# Mutating an antibody Fv against a bacterial DUF5615 domain-containing protein

Target sequence: MSAARLYVDEDVHSAVAAQLRRRGYDVTSAGESGNLGASDGAQLEFAAFQGRAILTFNVGDFCRLHTEYIRTGREHCGVIVSDQVPIGEVVKRCVRLLSTLTADELRGDTQFLGSWR

Starting Fv, with VH and VL each numbered sequentially: VH: DVQLQESGPSLVKPSQTLSLTCSVTGDSVGRNIWSWIRKFPGNRLEYMGYVPFFGSPNYNPSLKSRISITRDTSKNQYYLDLNSVTTEDTATYYCANGGPFYWGQGTLVTVSA VL: DIVLTQSPATLSVTPGNSVSLSCRASQSVNSNLHWYQQKSHESPRLLIKAASTRVSGIPSRFSGSGSGTDFTLSINSVETEDFGMYFCQQNKTSTLTFGGGTKLEIK

Computed backbone of the complex, before any changes:
């Protein structure tokens, strides 16, 4: 079972990607991919194109996009949404999630990071 | 299992438009990213572009002025149009889904007067 | 564009021996590097995704390694069915590129 790979949306502090990467997780970001300023739909689609779950603070838009994916039979590699909490808390919760769920378990699913306190 | 099959002319004259169809079974063209890739004589591969389900098609900058990729979900097909072709556009053309890609069989298109 | 340089261009090997194929990127692609095999008269087949993840159904003698700019595809105990072209491909950016290929041929 393979660990999930992450794509960090532009609204998430860049230090989150760096700290997760230092802990050995496979993480890229919107900035590293040349996708700053792209729409939320384009971000999710590009994350899926790279085989990555997306981490975002934009809960409303990505929950709507997830619903659209389900209604239209589209598949993403996972949507992880969070309220804006301190960087250390985001990192801690991501580590708990990524150490517990595989890429396959995240595929097509939505996770609220607050559930991983 | 997803299967992709290219179809279209094998010979096109210079200055004309090269038009190809990819027919898809086992998946919907409305659900994934669908790409065109070509292989030149000498085994060089060139990524041409893709049609996403959100936003506009994404094209290789070297082709941007000549290329159009579109889809028809009712026929479960997507298309390549390459305008103003020259003999340098002679290649085997592949449709593919994803990226990492799963490829069709390819179709050789020769551009010759 | 991110240039992928594959070496060697041609690699001659006796079946049963092991080989390593190199792919170098002009800038970091993180782990967004994928390996394909293309045999004569066939379409490309995905072997390794995301630098090191073997695709289901690919024999365990194939493995990938590396990150950033330097990547290797290894084939342990080459079999006669393995001869053909090998390509690397990156999707770090939306302008995807391929390497020039390595031809694996019988010695």
């Amino acid at each position: 079972m393979s660990a999930a790979r992450l794509y960090v949306d532009e609204d998430v502090h860049s230090a989150v990607a760096a700290q997760l990467r230092r802990r050995g997780y496979d993480v890229t970001s919107a900035g590293e991919s040349g996708n700053l300023g792209a729409s939320d739909g384009a971000q999710l689609e590009f994350a899926a194109f790279q085989g990555r779950a997306i981490l975002t603070f934009n809960v409303g838009d990505f929950c709507r996009l997830h619903t659209e994916y389900i209604r239209t039979g589209r598949e993403h590699c996972g949507v992880i949404v969070s309220d804006q909490v301190p960087i250390g808390e985001v990192v801690k919760r991501c580590v708990r999630l990524l150490s517990t769920l595989t890429a396959d378990e995240l595929r097509g699913d939505t996770q609220f990071l607050g559930s991983w306190r | 299992d997803v299967q992709l099959q290219e179809s279209g002319p094998s010979l096109v004259k210079p200055s004309q438009t090269l038009s190809l169809t990819c027919s898809v079974t086992g998946d919907s063209v409305g659900r994934n990213i669908w790409s065109w890739i070509r292989k030149f004589p000498g085994n060089r591969l060139e990524y041409m572009g893709y049609v996403p389900f959100f936003g506009s098609p994404n094209y290789n900058p070297s082709l941007k002025s000549r290329i159009s990729i579109t889809r028809d979900t009712s026929k479960n097909q997507y298309y390549l149009d390459l305008n103003s072709v020259t003999t340098e556009d002679t290649a085997t053309y592949y449709c593919a889904n994803g990226g990492p890609f799963y490829w069709g069989q390819g179709t050789l298109v020769t551009v010759s007067a | 564009d991110i240039v992928l340089t594959q070496s060697p261009a041609t690699l001659s090997v006796t079946p049963g021996n092991s080989v390593s194929l190199s792919c170098r990127a002009s800038q970091s692609v993180n782990s967004n590097l994928h390996w394909y095999q293309q045999k004569s008269h066939e379409s490309p087949r995905l072997l390794i995704k995301a630098a090191s993840t073997r695709v289901s159904g690919i024999p365990s003698r194939f493995s990938g390694s590396g990150s950033g700019t330097d990547f290797t595809l290894s084939i342990n105990s080459v079999e006669t069915e393995d001869f053909g072209m090998y390509f690397c491909q990156q999707n770090k950016t939306s302008t995807l590129t391929f390497g020039g290929g390595t031809k694996l041929e019988i010695k």

All structures and outcomes here come from computation, and none has been measured.

## VH I33L

Should VH I33L be adopted, the target is predicted to be held more weakly. In CDR-H1, I33 lies against target E45 and F49, whereas the leucine variant cannot be placed reliably on the target. The two side chains are isomers, so the difference probably lies in shape: isoleucine branches closer to the backbone. I33 stays.

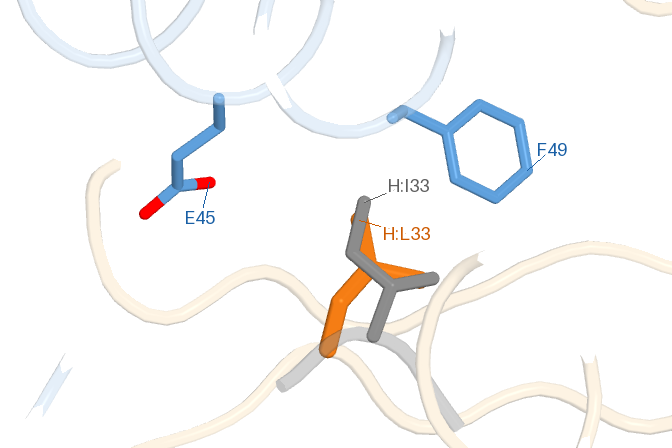
VH I33L beside target E45 and F49, with the old side chain gray, the new one orange and target residues blue. In every panel, a dashed line is a polar contact in that particular model; the discussion ignores those that don't recur across predictions.

## VH P52A

In the VH P52A variant, predicted recognition of the target is about equal to that of the running best. Proline and alanine both just graze target E45 from CDR-H2. The neighboring VH F53 loses its packing against target E45 and Y69, apparently at little cost. With no gain, the mutation is left behind.

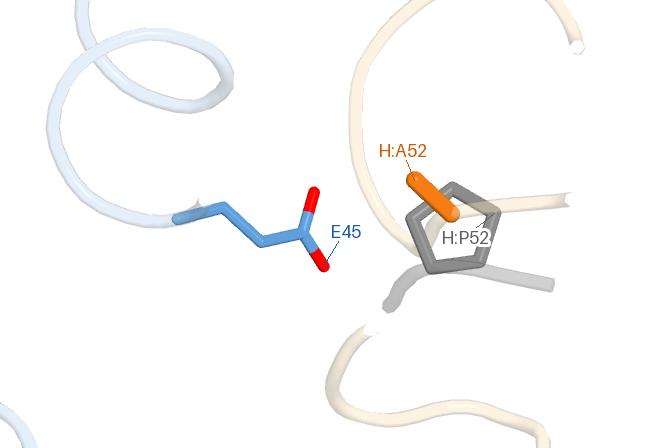
VH P52A next to target E45.

## VH F54N

With VH F54N, the computed affinity for the target falls sharply. F54, in CDR-H2, nestles against the helical target residues G41, E45, L65, E68 and Y69, and its backbone hydrogen-bonds to E45. Asparagine yields no dependable model of the complex. A small polar amide is probably a poor substitute for a ring that covers so much surface, and F54 is retained.

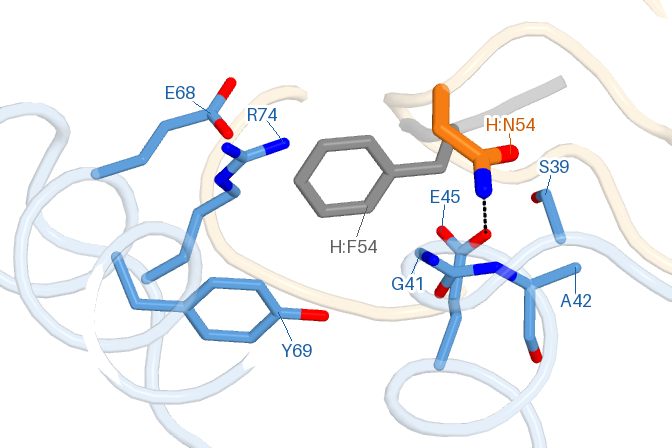
VH F54N amid target G41, E45, E68 and Y69.

## VH Y50M

VH Y50M is evaluated for its effect on binding, and the prediction is unfavorable. Y50 of CDR-H2 only brushes target F46, yet with methionine the binding mode becomes uncertain. So slight a contact does not explain the loss, though the ring may support nearby loops. Tyrosine stays.

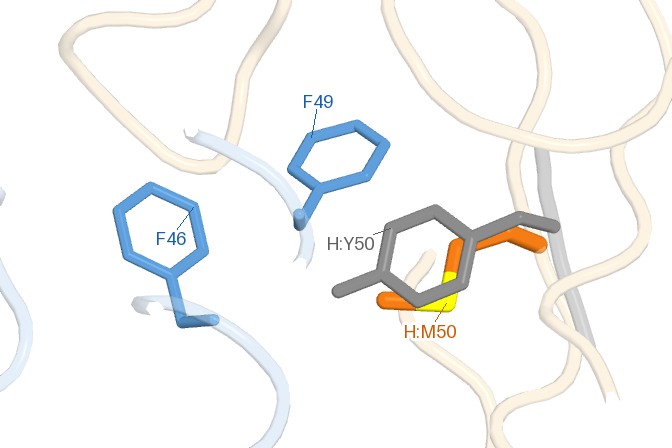
VH Y50M near target F46 and F49.

## VH F54W

VH F54W is expected to impair binding severely. Tryptophan keeps the aromatic character that phenylalanine brings to the patch around target G41, L65 and Y69, but no convincing complex emerges. Taken with the asparagine result, this suggests a site that selects for size and shape as well as hydrophobicity. F54 is again retained.

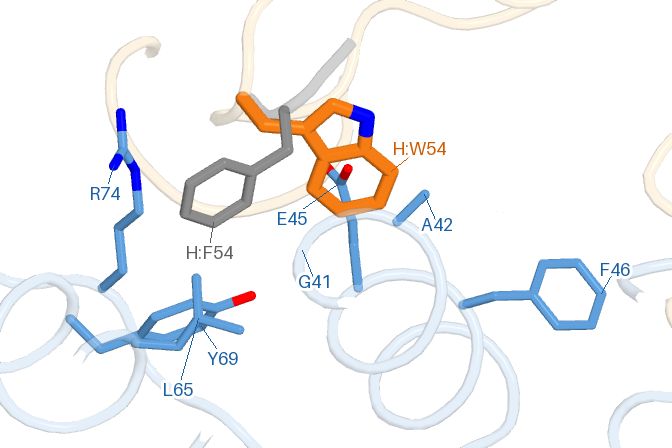
VH F54W laid onto the earlier design's pose, among target G41, E45, L65 and Y69.

## VH P52S

Predicted binding by the VH P52S variant trails far behind that of the running best. Proline's glancing contact with target E45 cannot account for this, and the serine variant has no trustworthy pose to inspect. Since alanine is tolerated, the proline ring itself seems dispensable. A polar hydroxyl may instead disturb the loop that carries VH F53 and F54. P52 remains.

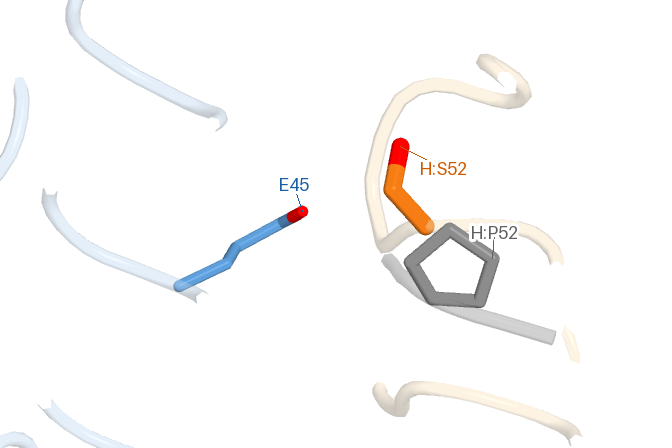
VH P52S next to target E45.

## VH G98L

Should VH G98L be adopted, the model has the target held more tightly. Glycine in CDR-H3 hardly reaches target F49, while leucine packs against it, and VL N91 now packs there too. The likely benefit is fuller burial of this aromatic side chain on a target helix. The variant becomes the running best.

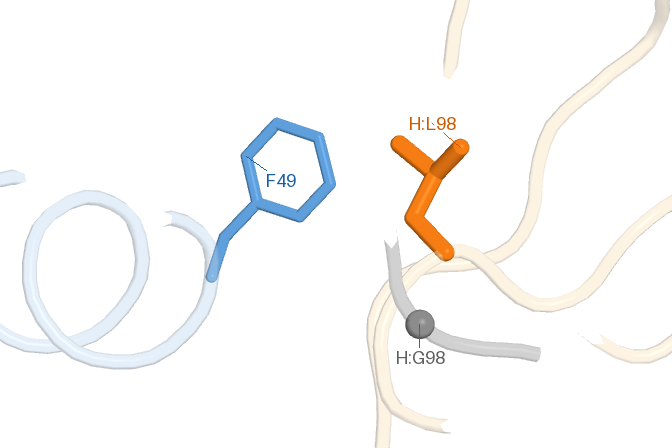
VH G98L beside target F49.

## VH F53L

In the VH F53L variant, modelled recognition of the target is much poorer than in the running best. F53 rests against target R74 and hydrogen-bonds through its backbone to target E45. With leucine, the Fv finds no well-defined position. An aromatic face can pair favorably with arginine's flat, charged guanidinium group, which may be what leucine lacks. F53 is kept.

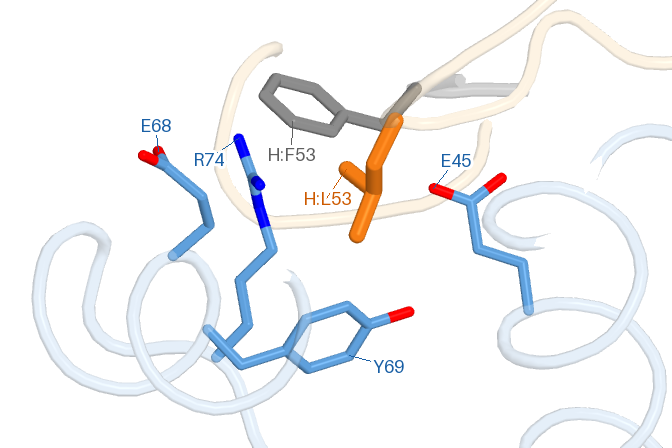
VH F53L near target E45, E68, Y69 and R74.

## VL K92H

With VL K92H, the predicted affinity rises. In CDR-L3, lysine packs against target E32, whereas histidine forms a hydrogen bond to that residue's backbone. Both use their own backbone to bond with target S33 and Q50. Elsewhere, VH R31 gains packing against target T72, and VL N32 against target Q50.

The compact imidazole may offer a better-placed polar contact than flexible lysine, even beside an acidic residue, although the more distant gains could also contribute. K92H joins G98L in the running best.

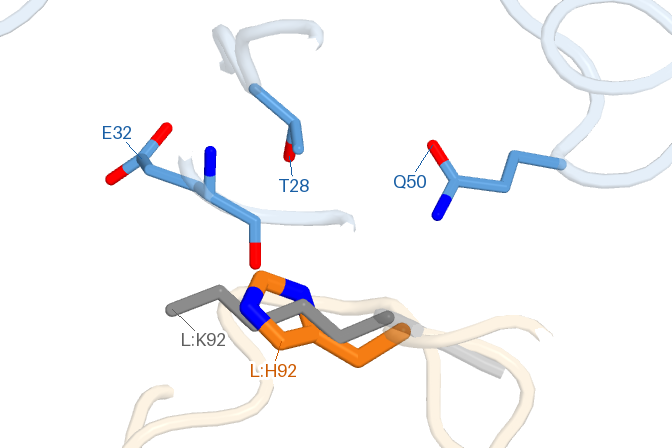
VL K92H among target T28, E32 and Q50.

## VH L98F

For VH L98F, the computed verdict on binding is strongly unfavorable. Leucine sits against target F49, and replacing it with a second aromatic ring leaves the complex unresolved. Glycine, leucine and phenylalanine together suggest a limited space, which leucine fills and a larger, rigid ring overcrowds. L98 stays.

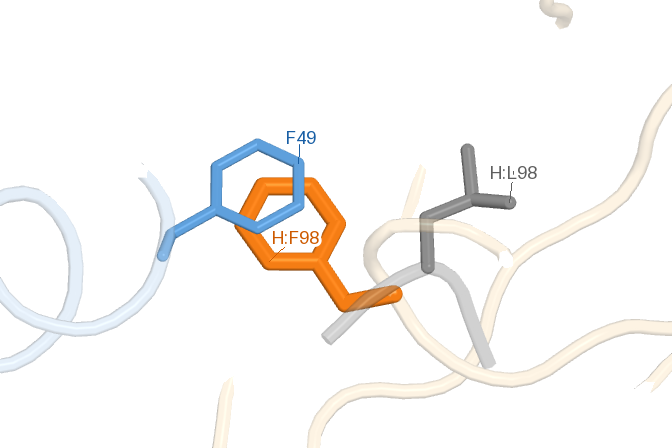
VH L98F laid onto the earlier design's pose, beside target F49.

## VH R31E

VH R31E probably impairs binding greatly, according to the model. R31 of CDR-H1 hydrogen-bonds to the backbone of target T72, packs against T72 and R74, and bonds to R74 through its own backbone. Glutamate gives no credible pose, although its charge might seem to suit target R74. It is shorter and cannot donate a side-chain hydrogen bond to a backbone carbonyl, which may matter more than charge pairing. R31 is retained.

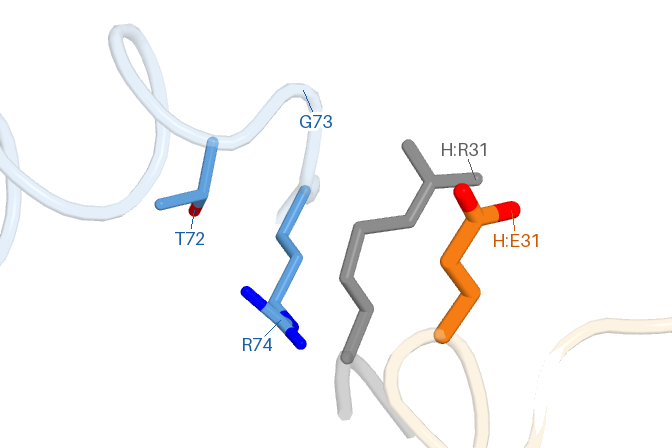
VH R31E near target T72, G73 and R74.

## VL N91S

Modelled binding by the VL N91S variant falls well short of that of the running best. N91, in CDR-L3, packs against target F49 and hydrogen-bonds to its backbone. Serine preserves that packing, along with a bond from its own backbone to target Q50, but loses the hydrogen bond to F49. VL N32 also stops packing against Q50. Serine is probably too short to reach where the amide does, and N91 stays.

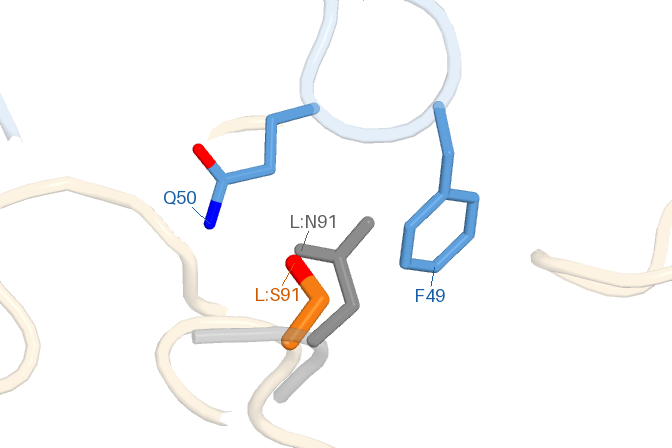
VL N91S beside target F49 and Q50.

## VL N91G

Should VL N91G be adopted, the target is expected to be held far more weakly. Glycine removes the side chain that both packs on and hydrogen-bonds to target F49, and the model no longer settles on a complex. As with serine, the result points to a need for asparagine's reach and polarity, so N91 is kept.

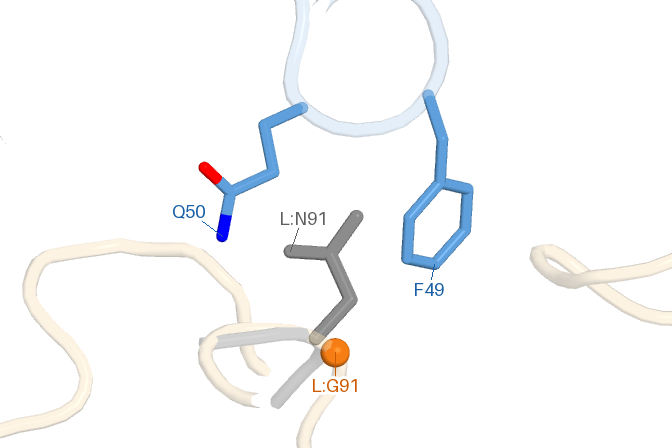
VL N91G beside target F49 and Q50.

## VH F53K

In the VH F53K variant, predicted recognition is poorer than in the running best. Lysine maintains the backbone hydrogen bond to target E45 and the packing against target R74, but brings a positive charge close to that arginine. VL T93 also loses its packing against target S33. Repulsion may contribute, yet uncharged leucine fares worse still, so the shared problem is more likely the missing ring. F53 stays.

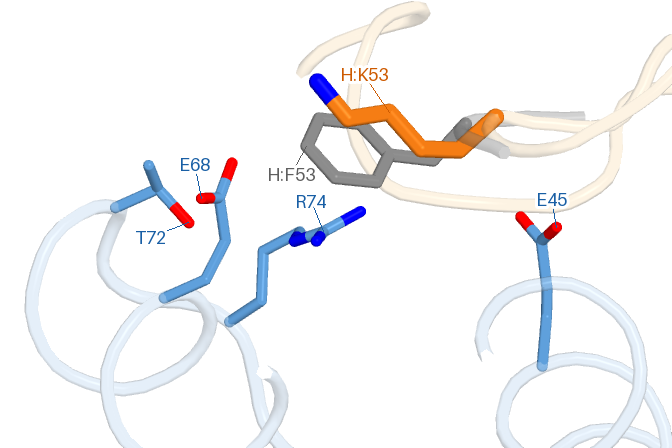
VH F53K among target E45, E68, T72 and R74.

## VH G99E

With VH G99E, the computed affinity stays roughly where it was. Glycine in CDR-H3 skims target F49, and glutamate only skims A48 and F49. The added carboxylate finds no partner on the target, which may explain why little changes. The mutation is not carried forward.

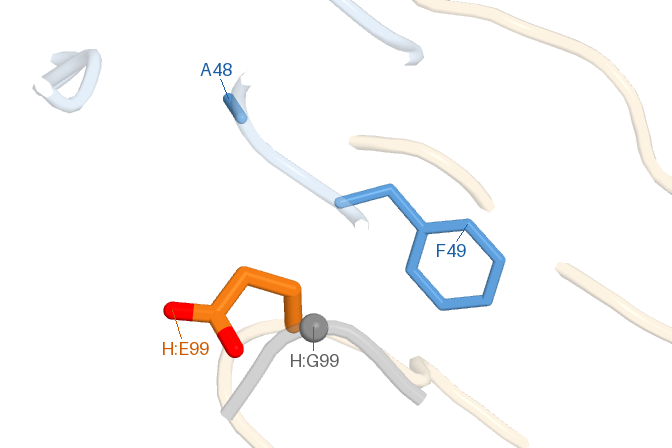
VH G99E near target A48 and F49.

## The resulting design

The best design overall is VH G98L/VL K92H. It is predicted to bind far better than the starting Fv, with moderate confidence in the modelled interface.

Final sequence: VH: DVQLQESGPSLVKPSQTLSLTCSVTGDSVGRNIWSWIRKFPGNRLEYMGYVPFFGSPNYNPSLKSRISITRDTSKNQYYLDLNSVTTEDTATYYCANLGPFYWGQGTLVTVSA VL: DIVLTQSPATLSVTPGNSVSLSCRASQSVNSNLHWYQQKSHESPRLLIKAASTRVSGIPSRFSGSGSGTDFTLSINSVETEDFGMYFCQQNHTSTLTFGGGTKLEIK

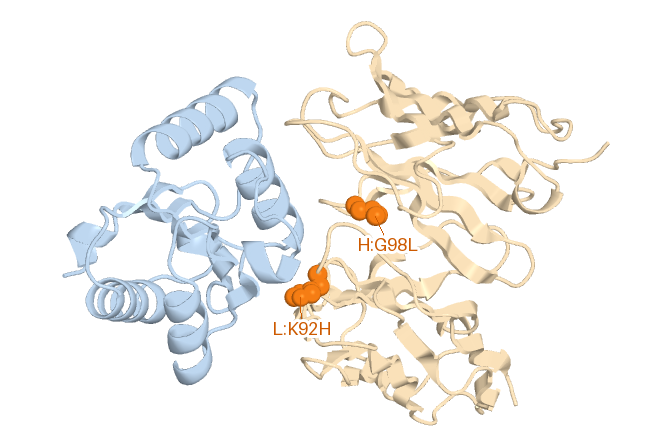
The final complex, with the target pale blue, the binder pale orange and side chains that differ from the start as orange spheres.

## What this target wants from a binder

The predictions favor closely fitted nonpolar side chains against the target's helices. Target F49 is best met by leucine at VH 98, with VL L96 and N91 also packing against it. The patch formed by target G41, E45, L65, E68 and Y69 prefers phenylalanine at VH 54. Target R74 favors phenylalanine at VH 53, and target E45 favors isoleucine at VH 33.

The favored polar side chains are those that reach the target's backbone: arginine at VH 31 for T72, asparagine at VL 91 for F49, and histidine at VL 92 for E32. VL N30, S31 and N32 add hydrogen bonds across target R5, D26, V27, T28 and R52, although no variant tests their importance.

The predictions argue against larger rings at VH 54 and 98, a small polar residue at VH 54, nonaromatic residues at VH 53, charge reversal at VH 31 and shortening VL 91. Light contact does not guarantee freedom to mutate: VH 99 tolerates glutamate and VH 52 alanine, but serine at VH 52 and methionine at VH 50 are both expected to weaken binding.